Designing a minibinder against GspF

The target is general secretion pathway protein GspF from unclassified Ectothiorhodospiraceae.

Target sequence: MKYKNHPKSVEQYVKLVDDTLIDVEEFMACLEFDMDEPGEQLHILEPIAAVLTKMRAEMTDGSYLFGKDDLPFMDVANKLSQSLPFTQHLAVINETHIKGLDIEDD

Starting binder sequence: SYEEIREREVIEGLKYFLTPLIIFAPKAPRKLVFEILKRRLARNGVEFSDEETNRLLSEIYREIREKYGIEAAEAAEEEELQ

In silico complex, binder last:
Amino acid sequence: MKYKNHPKSVEQYVKLVDDTLIDVEEFMACLEFDMDEPGEQLHILEPIAAVLTKMRAEMTDGSYLFGKDDLPFMDVANKLSQSLPFTQHLAVINETHIKGLDIEDD
Amino acid sequence: SYEEIREREVIEGLKYFLTPLIIFAPKAPRKLVFEILKRRLARNGVEFSDEETNRLLSEIYREIREKYGIEAAEAAEEEELQ
């Protein structure tokens, strides 16, 4: 089953990556205020943000390549609470990475 | 109207994002959450004044307290047992 927000263009894909990175970073900024020790969610989010940041930079300089394997953050993303608003977006980014853009009519 | 429906959909999406943010990070300063809300409203094309944005944020905090209780409810229960 395809996700409703599966990107159909490079511009939509870049926007999805941008928006998801913003979501993650806003969560991390808020979590920093709650830390007696690094929270489990912050610990998981840091590597996710790092991968998204690298992807976004590669999209800007033209070096990003679609692949056949899961993105590096999927190991840790599977530990995220399903109550988080961007967990599904990470799955969509990963599916797009593997399957490419949804350029056919739905 | 289209504008009213679109605005309502934007606000529901903002509540969907902010609810877990506030629950997972309850010590985050209100000012930080306000600025996040303000940026997201603007990004989605909803033109709210600072007063309207602040009222929306207060509504979100109130709804969270009402729906989920507060962690202080457990602490208040413990105080009563002493």

Every structure and binding outcome here is computed, and none is measured.

Does F17Y affect how the binder holds the target? Phe17, in the binder's first helix, rests against target Asp23, Phe27 and Pro85. The substitution seems to matter: predicted binding weakens, and the starting design remains the baseline. Tyr17 gains a hydrogen bond to target Glu26 but loses Phe27, suggesting that the polar bond does not repay the lost aromatic packing.

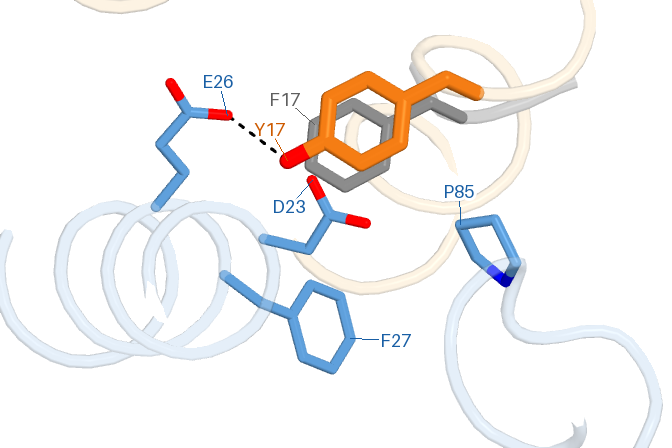
F17Y, with the old side chain in gray, the new one in orange, and target Asp23, Glu26, Phe27 and Pro85 in blue. In every panel, a dashed line is a polar contact in that particular model; the text goes by what most predictions agree on, which may be fewer bonds.

Does E12A/F17Y raise binding, given that binder Glu12, in the same helix, has no lasting target contact? It doesn't; it lowers predicted binding. Ala12 finds no partner either. Tyr17 hydrogen-bonds to the target's Glu26 and Asp23 backbone, but again gives up Phe27, the likely cost.

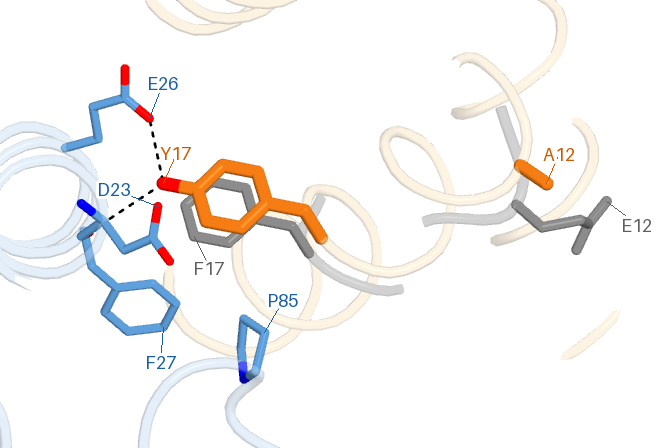
E12A/F17Y, with target Asp23, Glu26, Phe27 and Pro85.

Arg39, in the binder's second helix, forms a salt bridge with target Glu26. Is R39N better, worse or equivalent? It is predicted to be equivalent, so the baseline stands. Asn39 makes no stable contact. The bridge may be dispensable because binder Arg40 also pairs with Glu26.

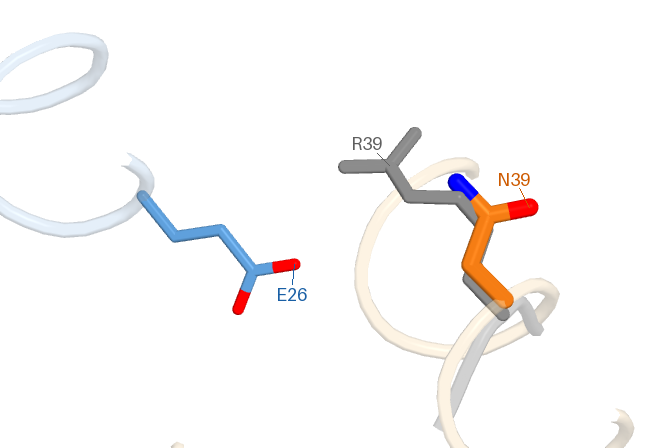
R39N, with target Glu26.

F17Y/F48Y repeats the substitution beside target Phe27 and changes a binder loop residue with no regular target contact. Before it goes on the order sheet, does it hurt? Yes, modelled binding suffers. Tyr48 stays out of the interface, while Tyr17 again trades target Phe27 for Glu26. Binder Arg43 also nears target Lys15, which may add repulsion.

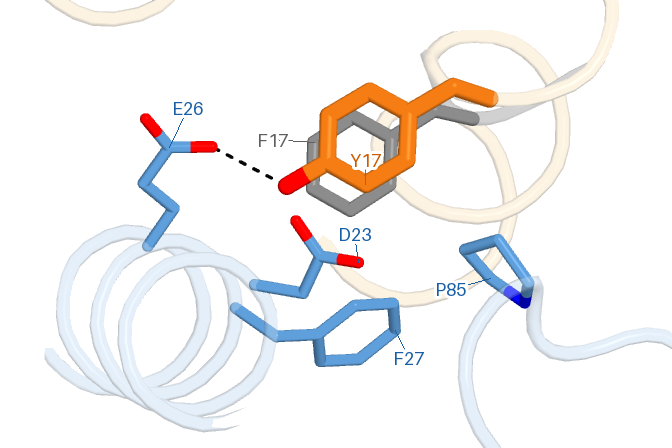
F17Y, with target Asp23, Glu26, Phe27 and Pro85.

In the binder's first helix, Pro20 lies against target Phe27 and Pro85, while Ile23 has no consistent partner. Does P20A/I23L affect binding? It seems to: predicted binding improves, and this mutant becomes the baseline. Ala20 keeps only Pro85 and Leu23 gains nothing, so the contacts do not explain the gain. Removing a proline may steady the helix, but neither substitution is tested alone.

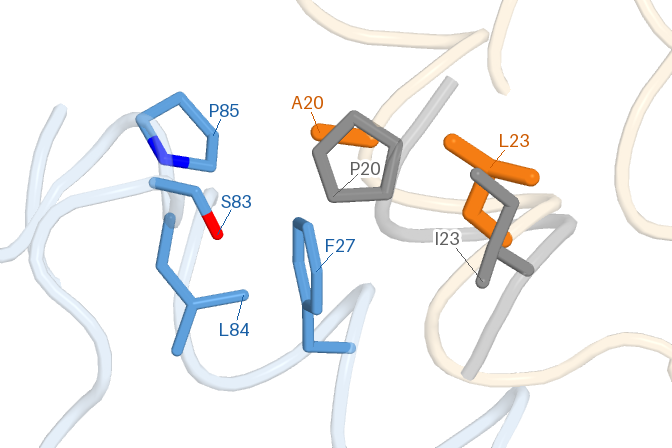
P20A/I23L, with target Phe27, Ser83, Leu84 and Pro85.

Binder Leu21, in the first helix, sits against target Phe27 and Cys30, and Pro26, in the following loop, grazes target Asp34. Does L21A/P26N raise binding? No, predicted binding falls sharply. Ala21 no longer reaches Cys30, and Asn26 still only brushes Asp34. Lost hydrophobic bulk is a plausible cause, and new salt bridges from binder Lys27 and Arg43 to target Asp36 and Glu26, respectively, do not compensate.

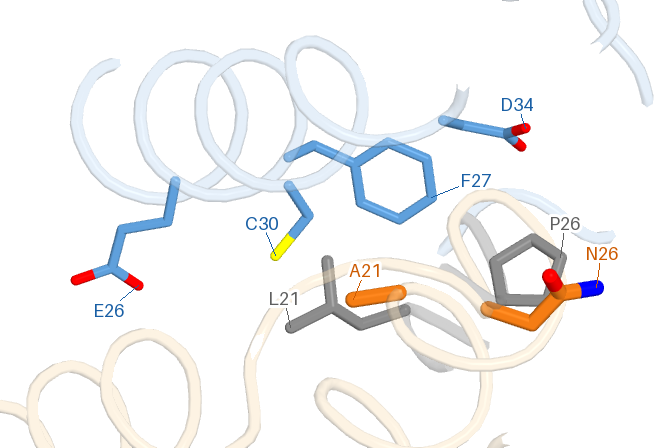
L21A/P26N, with target Glu26, Phe27, Cys30 and Asp34.

Binder Phe17 covers target Asp23, Phe27 and Pro85, and the binder's loop residue Pro29 meets target Phe33. Is F17L/P29D better, worse or equivalent? It is predicted to be much worse. No reliable bound arrangement emerges, so the new contacts are unknown. Losing an aromatic ring and placing a charge beside Phe33 could both contribute.

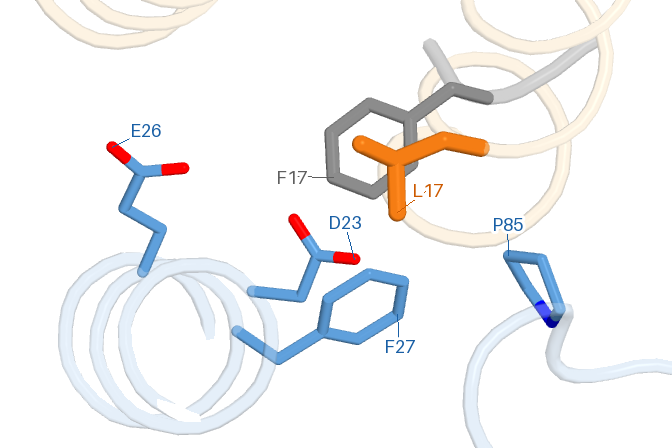
F17L, with target Asp23, Glu26, Phe27 and Pro85.

Arg40, in the binder's second helix, forms salt bridges with target Asp23 and Glu26. Does R40K hurt binding? No, it is actually predicted to help, and it joins the baseline. Lys40 keeps both bridges. Its smaller charged group may fit the acidic pair better, though the contacts show no difference.

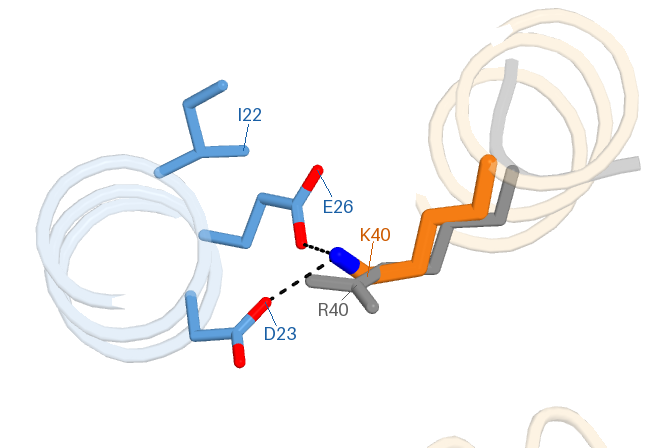
R40K, with target Ile22, Asp23 and Glu26.

Does L21M/K40L affect binding, when the old leucine touches target Phe27 and Cys30 and the lysine pairs with target Asp23 and Glu26? It seems to: computed binding weakens greatly, and the binder cannot be placed with confidence. Leu40 cannot form salt bridges, and flexible Met21 may pack less snugly, but their effects cannot be separated.

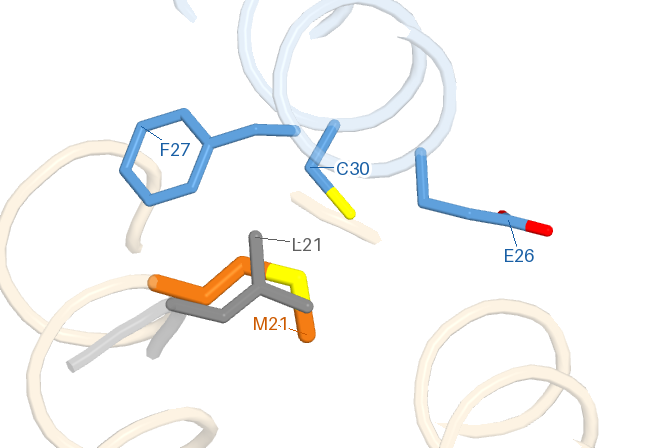
L21M, with target Glu26, Phe27 and Cys30.

Does L21N, changing only that leucine against target Phe27 and Cys30, raise binding? It doesn't; predicted binding drops steeply. Asn21 still touches both residues, so proximity is apparently not enough. A polar amide is probably costly to bury on this nonpolar patch.

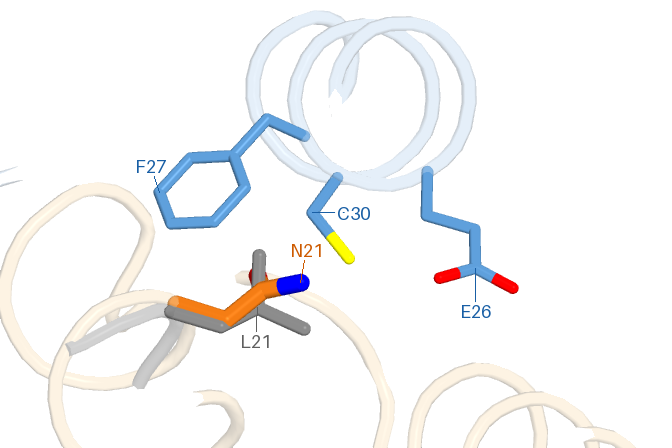
L21N, with target Glu26, Phe27 and Cys30.

Binder Phe17 contacts target Asp23, Phe27 and Pro85, while binder Ala20 reaches only Pro85. Is F17Y/A20I better, worse or equivalent? It is predicted to be better and becomes the baseline. Ile20 spans target Phe27, Leu84 and Pro85. Tyr17 hydrogen-bonds to the target's Glu26 and Asp23 backbone, this time keeping Phe27, although binder Tyr16 loses Pro85. Tyrosine was unfavorable alongside binder Pro20, so its value may depend on its neighbors, or isoleucine may supply the gain.

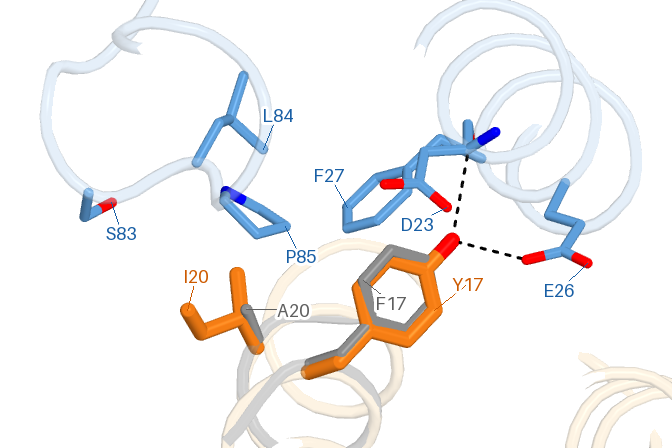
F17Y/A20I, with target Asp23, Glu26, Phe27, Leu84 and Pro85.

Binder Ile20 now covers target Phe27, Leu84 and Pro85, and Ala28, in the binder's loop, touches target Cys30. Does I20R/A28I hurt? Yes, predicted binding suffers badly. Arg20 hydrogen-bonds to the target's Gln82 backbone but abandons Phe27 and Leu84. Ile28 adds target Phe33 and a backbone bond to Asp34, while binder Ala25 and Leu32 each lose some packing. Both a charge on a hydrophobic patch and a crowded loop are plausible causes.

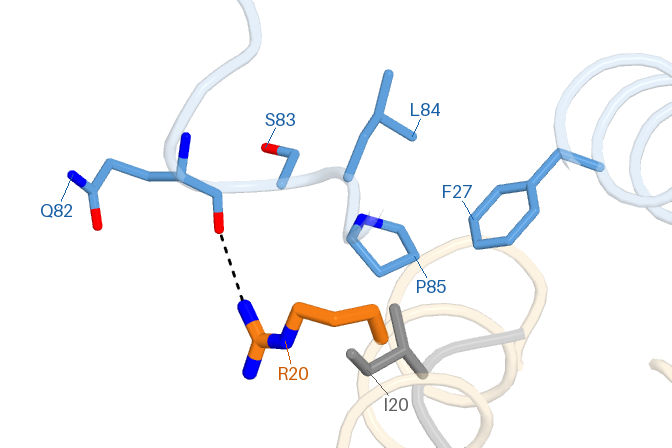
I20R, with target Phe27, Gln82, Leu84 and Pro85.

Phe24, ending the binder's first helix, meets target Phe27, Ser81 and Leu84, and binder Pro29 leans on target Phe33. Does F24Y/P29A affect binding? It seems to: modelled binding weakens. Tyr24 loses Ser81, Ala29 leaves the interface, and binder Leu32 parts from target Cys30 and Phe33. Binder Ala28 picks up target Phe33 and Asp34, but the loop may sit less well without its proline.

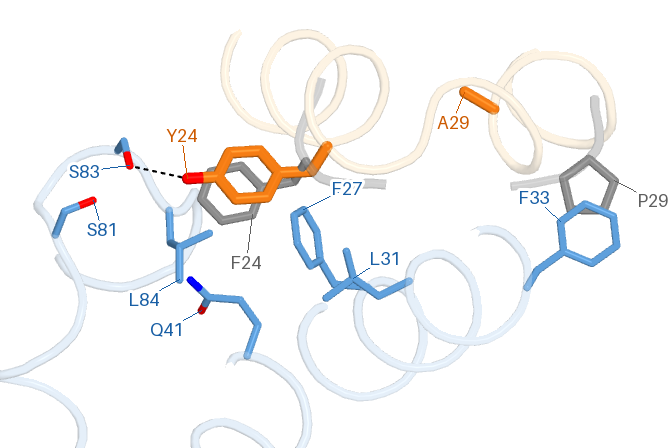
F24Y/P29A, with target Phe27, Phe33, Ser81 and Leu84.

In the binder's loop, Lys27 touches target Asp34 and pairs with Asp36, while Ala28 meets target Cys30. Does K27R/A28D raise binding? It doesn't; it lowers predicted binding. Arg27 lies against target Asp34 and Met35 without the salt bridge, and Asp28 only skims target Phe33. Binder Pro26 and Pro29 gain packing as Ala25 loses it, suggesting that the loop shifts, perhaps to avoid burying the aspartate.

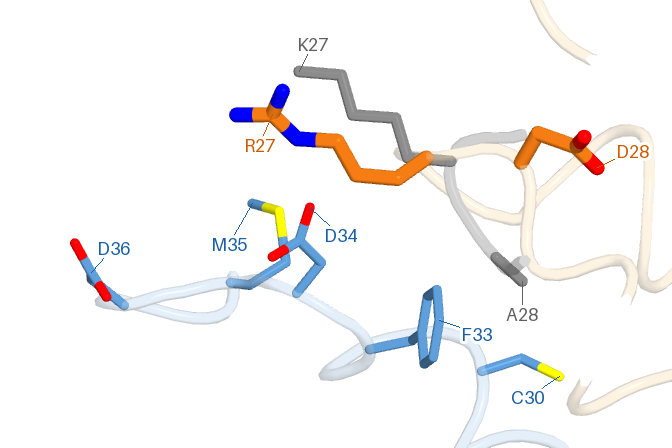
K27R/A28D, with target Cys30, Phe33, Asp34, Met35 and Asp36.

F24W/A28F enlarges one side chain facing target Phe27, Ser81 and Leu84 and another facing Cys30. Is it better, worse or equivalent? It is far worse in the prediction. Trp24 extends to target Leu31, Gln41 and Leu45, and Phe28 to target Phe33 and Asp34. However, binder Leu32 and Ile36 lose target Cys30 and Glu26, respectively, so the added bulk may push the second helix away.

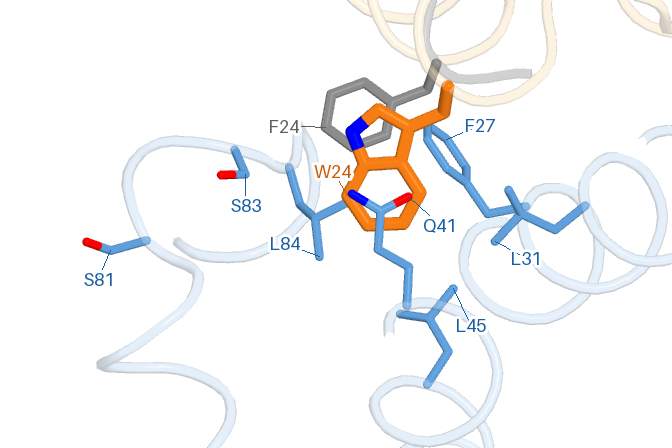
F24W, with target Phe27, Leu31, Gln41, Leu45 and Leu84.

Ala25, in the binder's loop, nestles against target Cys30 and Leu31, and binder Lys40 bridges target Asp23 and Glu26. Does A25V/K40F hurt? Yes, predicted binding suffers severely, leaving no trustworthy complex to inspect. Phe40 removes the charge that matches the acidic pair, and Val25 may be too bulky, so either could be responsible.

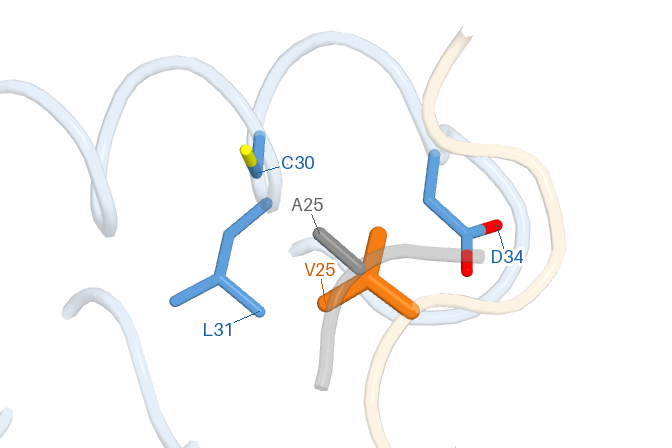
A25V, with target Cys30, Leu31 and Asp34.

Does F24L/A28S affect binding, replacing the ring against target Phe27, Ser81 and Leu84 and the methyl group against Cys30? It doesn't appear to in the prediction, and the baseline stays. Leu24 touches target Phe27 and Leu31, while Ser28 keeps Cys30 and hydrogen-bonds to its backbone. Binder Tyr16 also bonds to the target's Ser83 backbone. These gains may balance the lost packing.

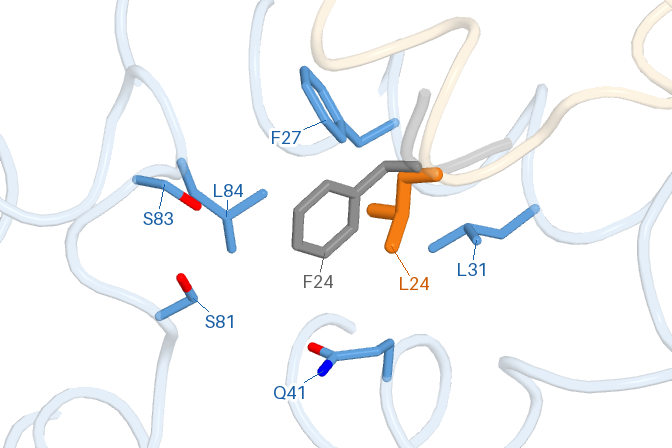
F24L, with target Phe27, Leu31, Ser81 and Leu84.

F24V/R43A replaces the same ring along with a second-helix arginine that bridges target Asp18 and Asp19, touches Ile22 and lies near Lys15. Does it raise binding? It doesn't; predicted binding is flat, and the mutant is not kept. Val24 meets target Phe27 and Leu31, and Ala43 has no steady partner. Relief from repulsion by Lys15 may offset the lost bridges.

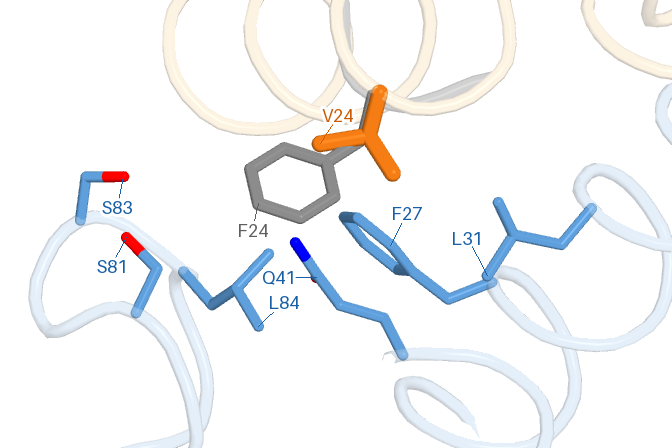
F24V, with target Phe27, Leu31, Ser81 and Leu84.

A25P changes only the loop alanine against target Cys30 and Leu31. Is it better, worse or equivalent? It is predicted to be much worse, with no dependable placement on the target. Proline restricts the backbone and lacks an amide hydrogen, so it may distort the turn out of the binder's first helix.

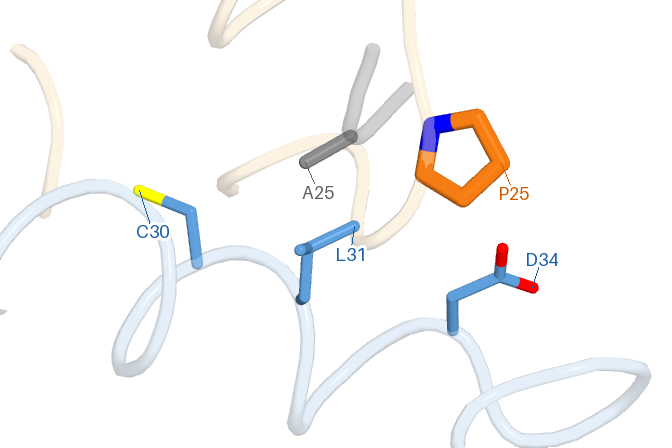
A25P laid onto the baseline's pose, with target Cys30, Leu31 and Asp34.

The best design overall carries F17Y/P20I/I23L/R40K. It is predicted to bind far better than the starting design, with a confidently modelled interface.

Final binder sequence: SYEEIREREVIEGLKYYLTILILFAPKAPRKLVFEILKRKLARNGVEFSDEETNRLLSEIYREIREKYGIEAAEAAEEEELQ

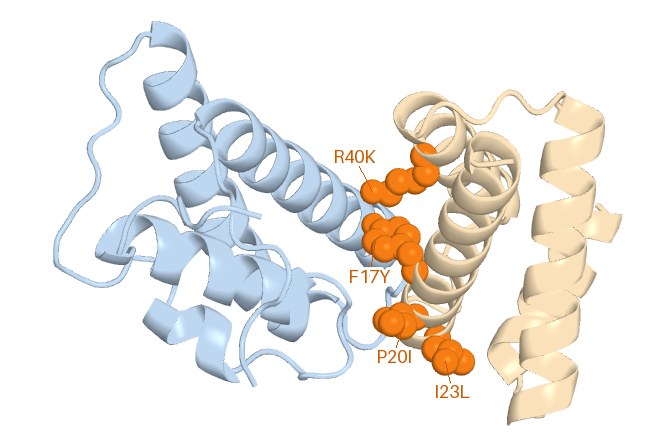
The final complex, with the target in pale blue, the binder in pale orange, and side chains that differ from the start as orange spheres.

The predictions favor a binder that covers the target's Phe27, Cys30, Leu84 and Pro85 with a hydrophobic helix face. On the binder, that means leucine at 21 and an aromatic ring at 17 that stays against target Phe27, with Tyr17 and Ile20 the best pairing tried. Binder position 24 accepts phenylalanine, leucine or valine in the combinations tested, while mutants with larger rings there fare worse.

In the binder's loop, they favor alanine at 25 and a small residue at 28 against target Cys30, with binder Lys27 near target Asp36 and binder Pro29 on target Phe33. In the second helix, they favor a positive charge at 40, preferably lysine, facing target Asp23 and Glu26, while binder Arg39 and Arg43 appear replaceable. The clearest things to avoid are a polar residue at 21 and proline at 25. Paired substitutions also caution against charge at 20, 28 or 29, bulk at 28 and a hydrophobic residue at 40.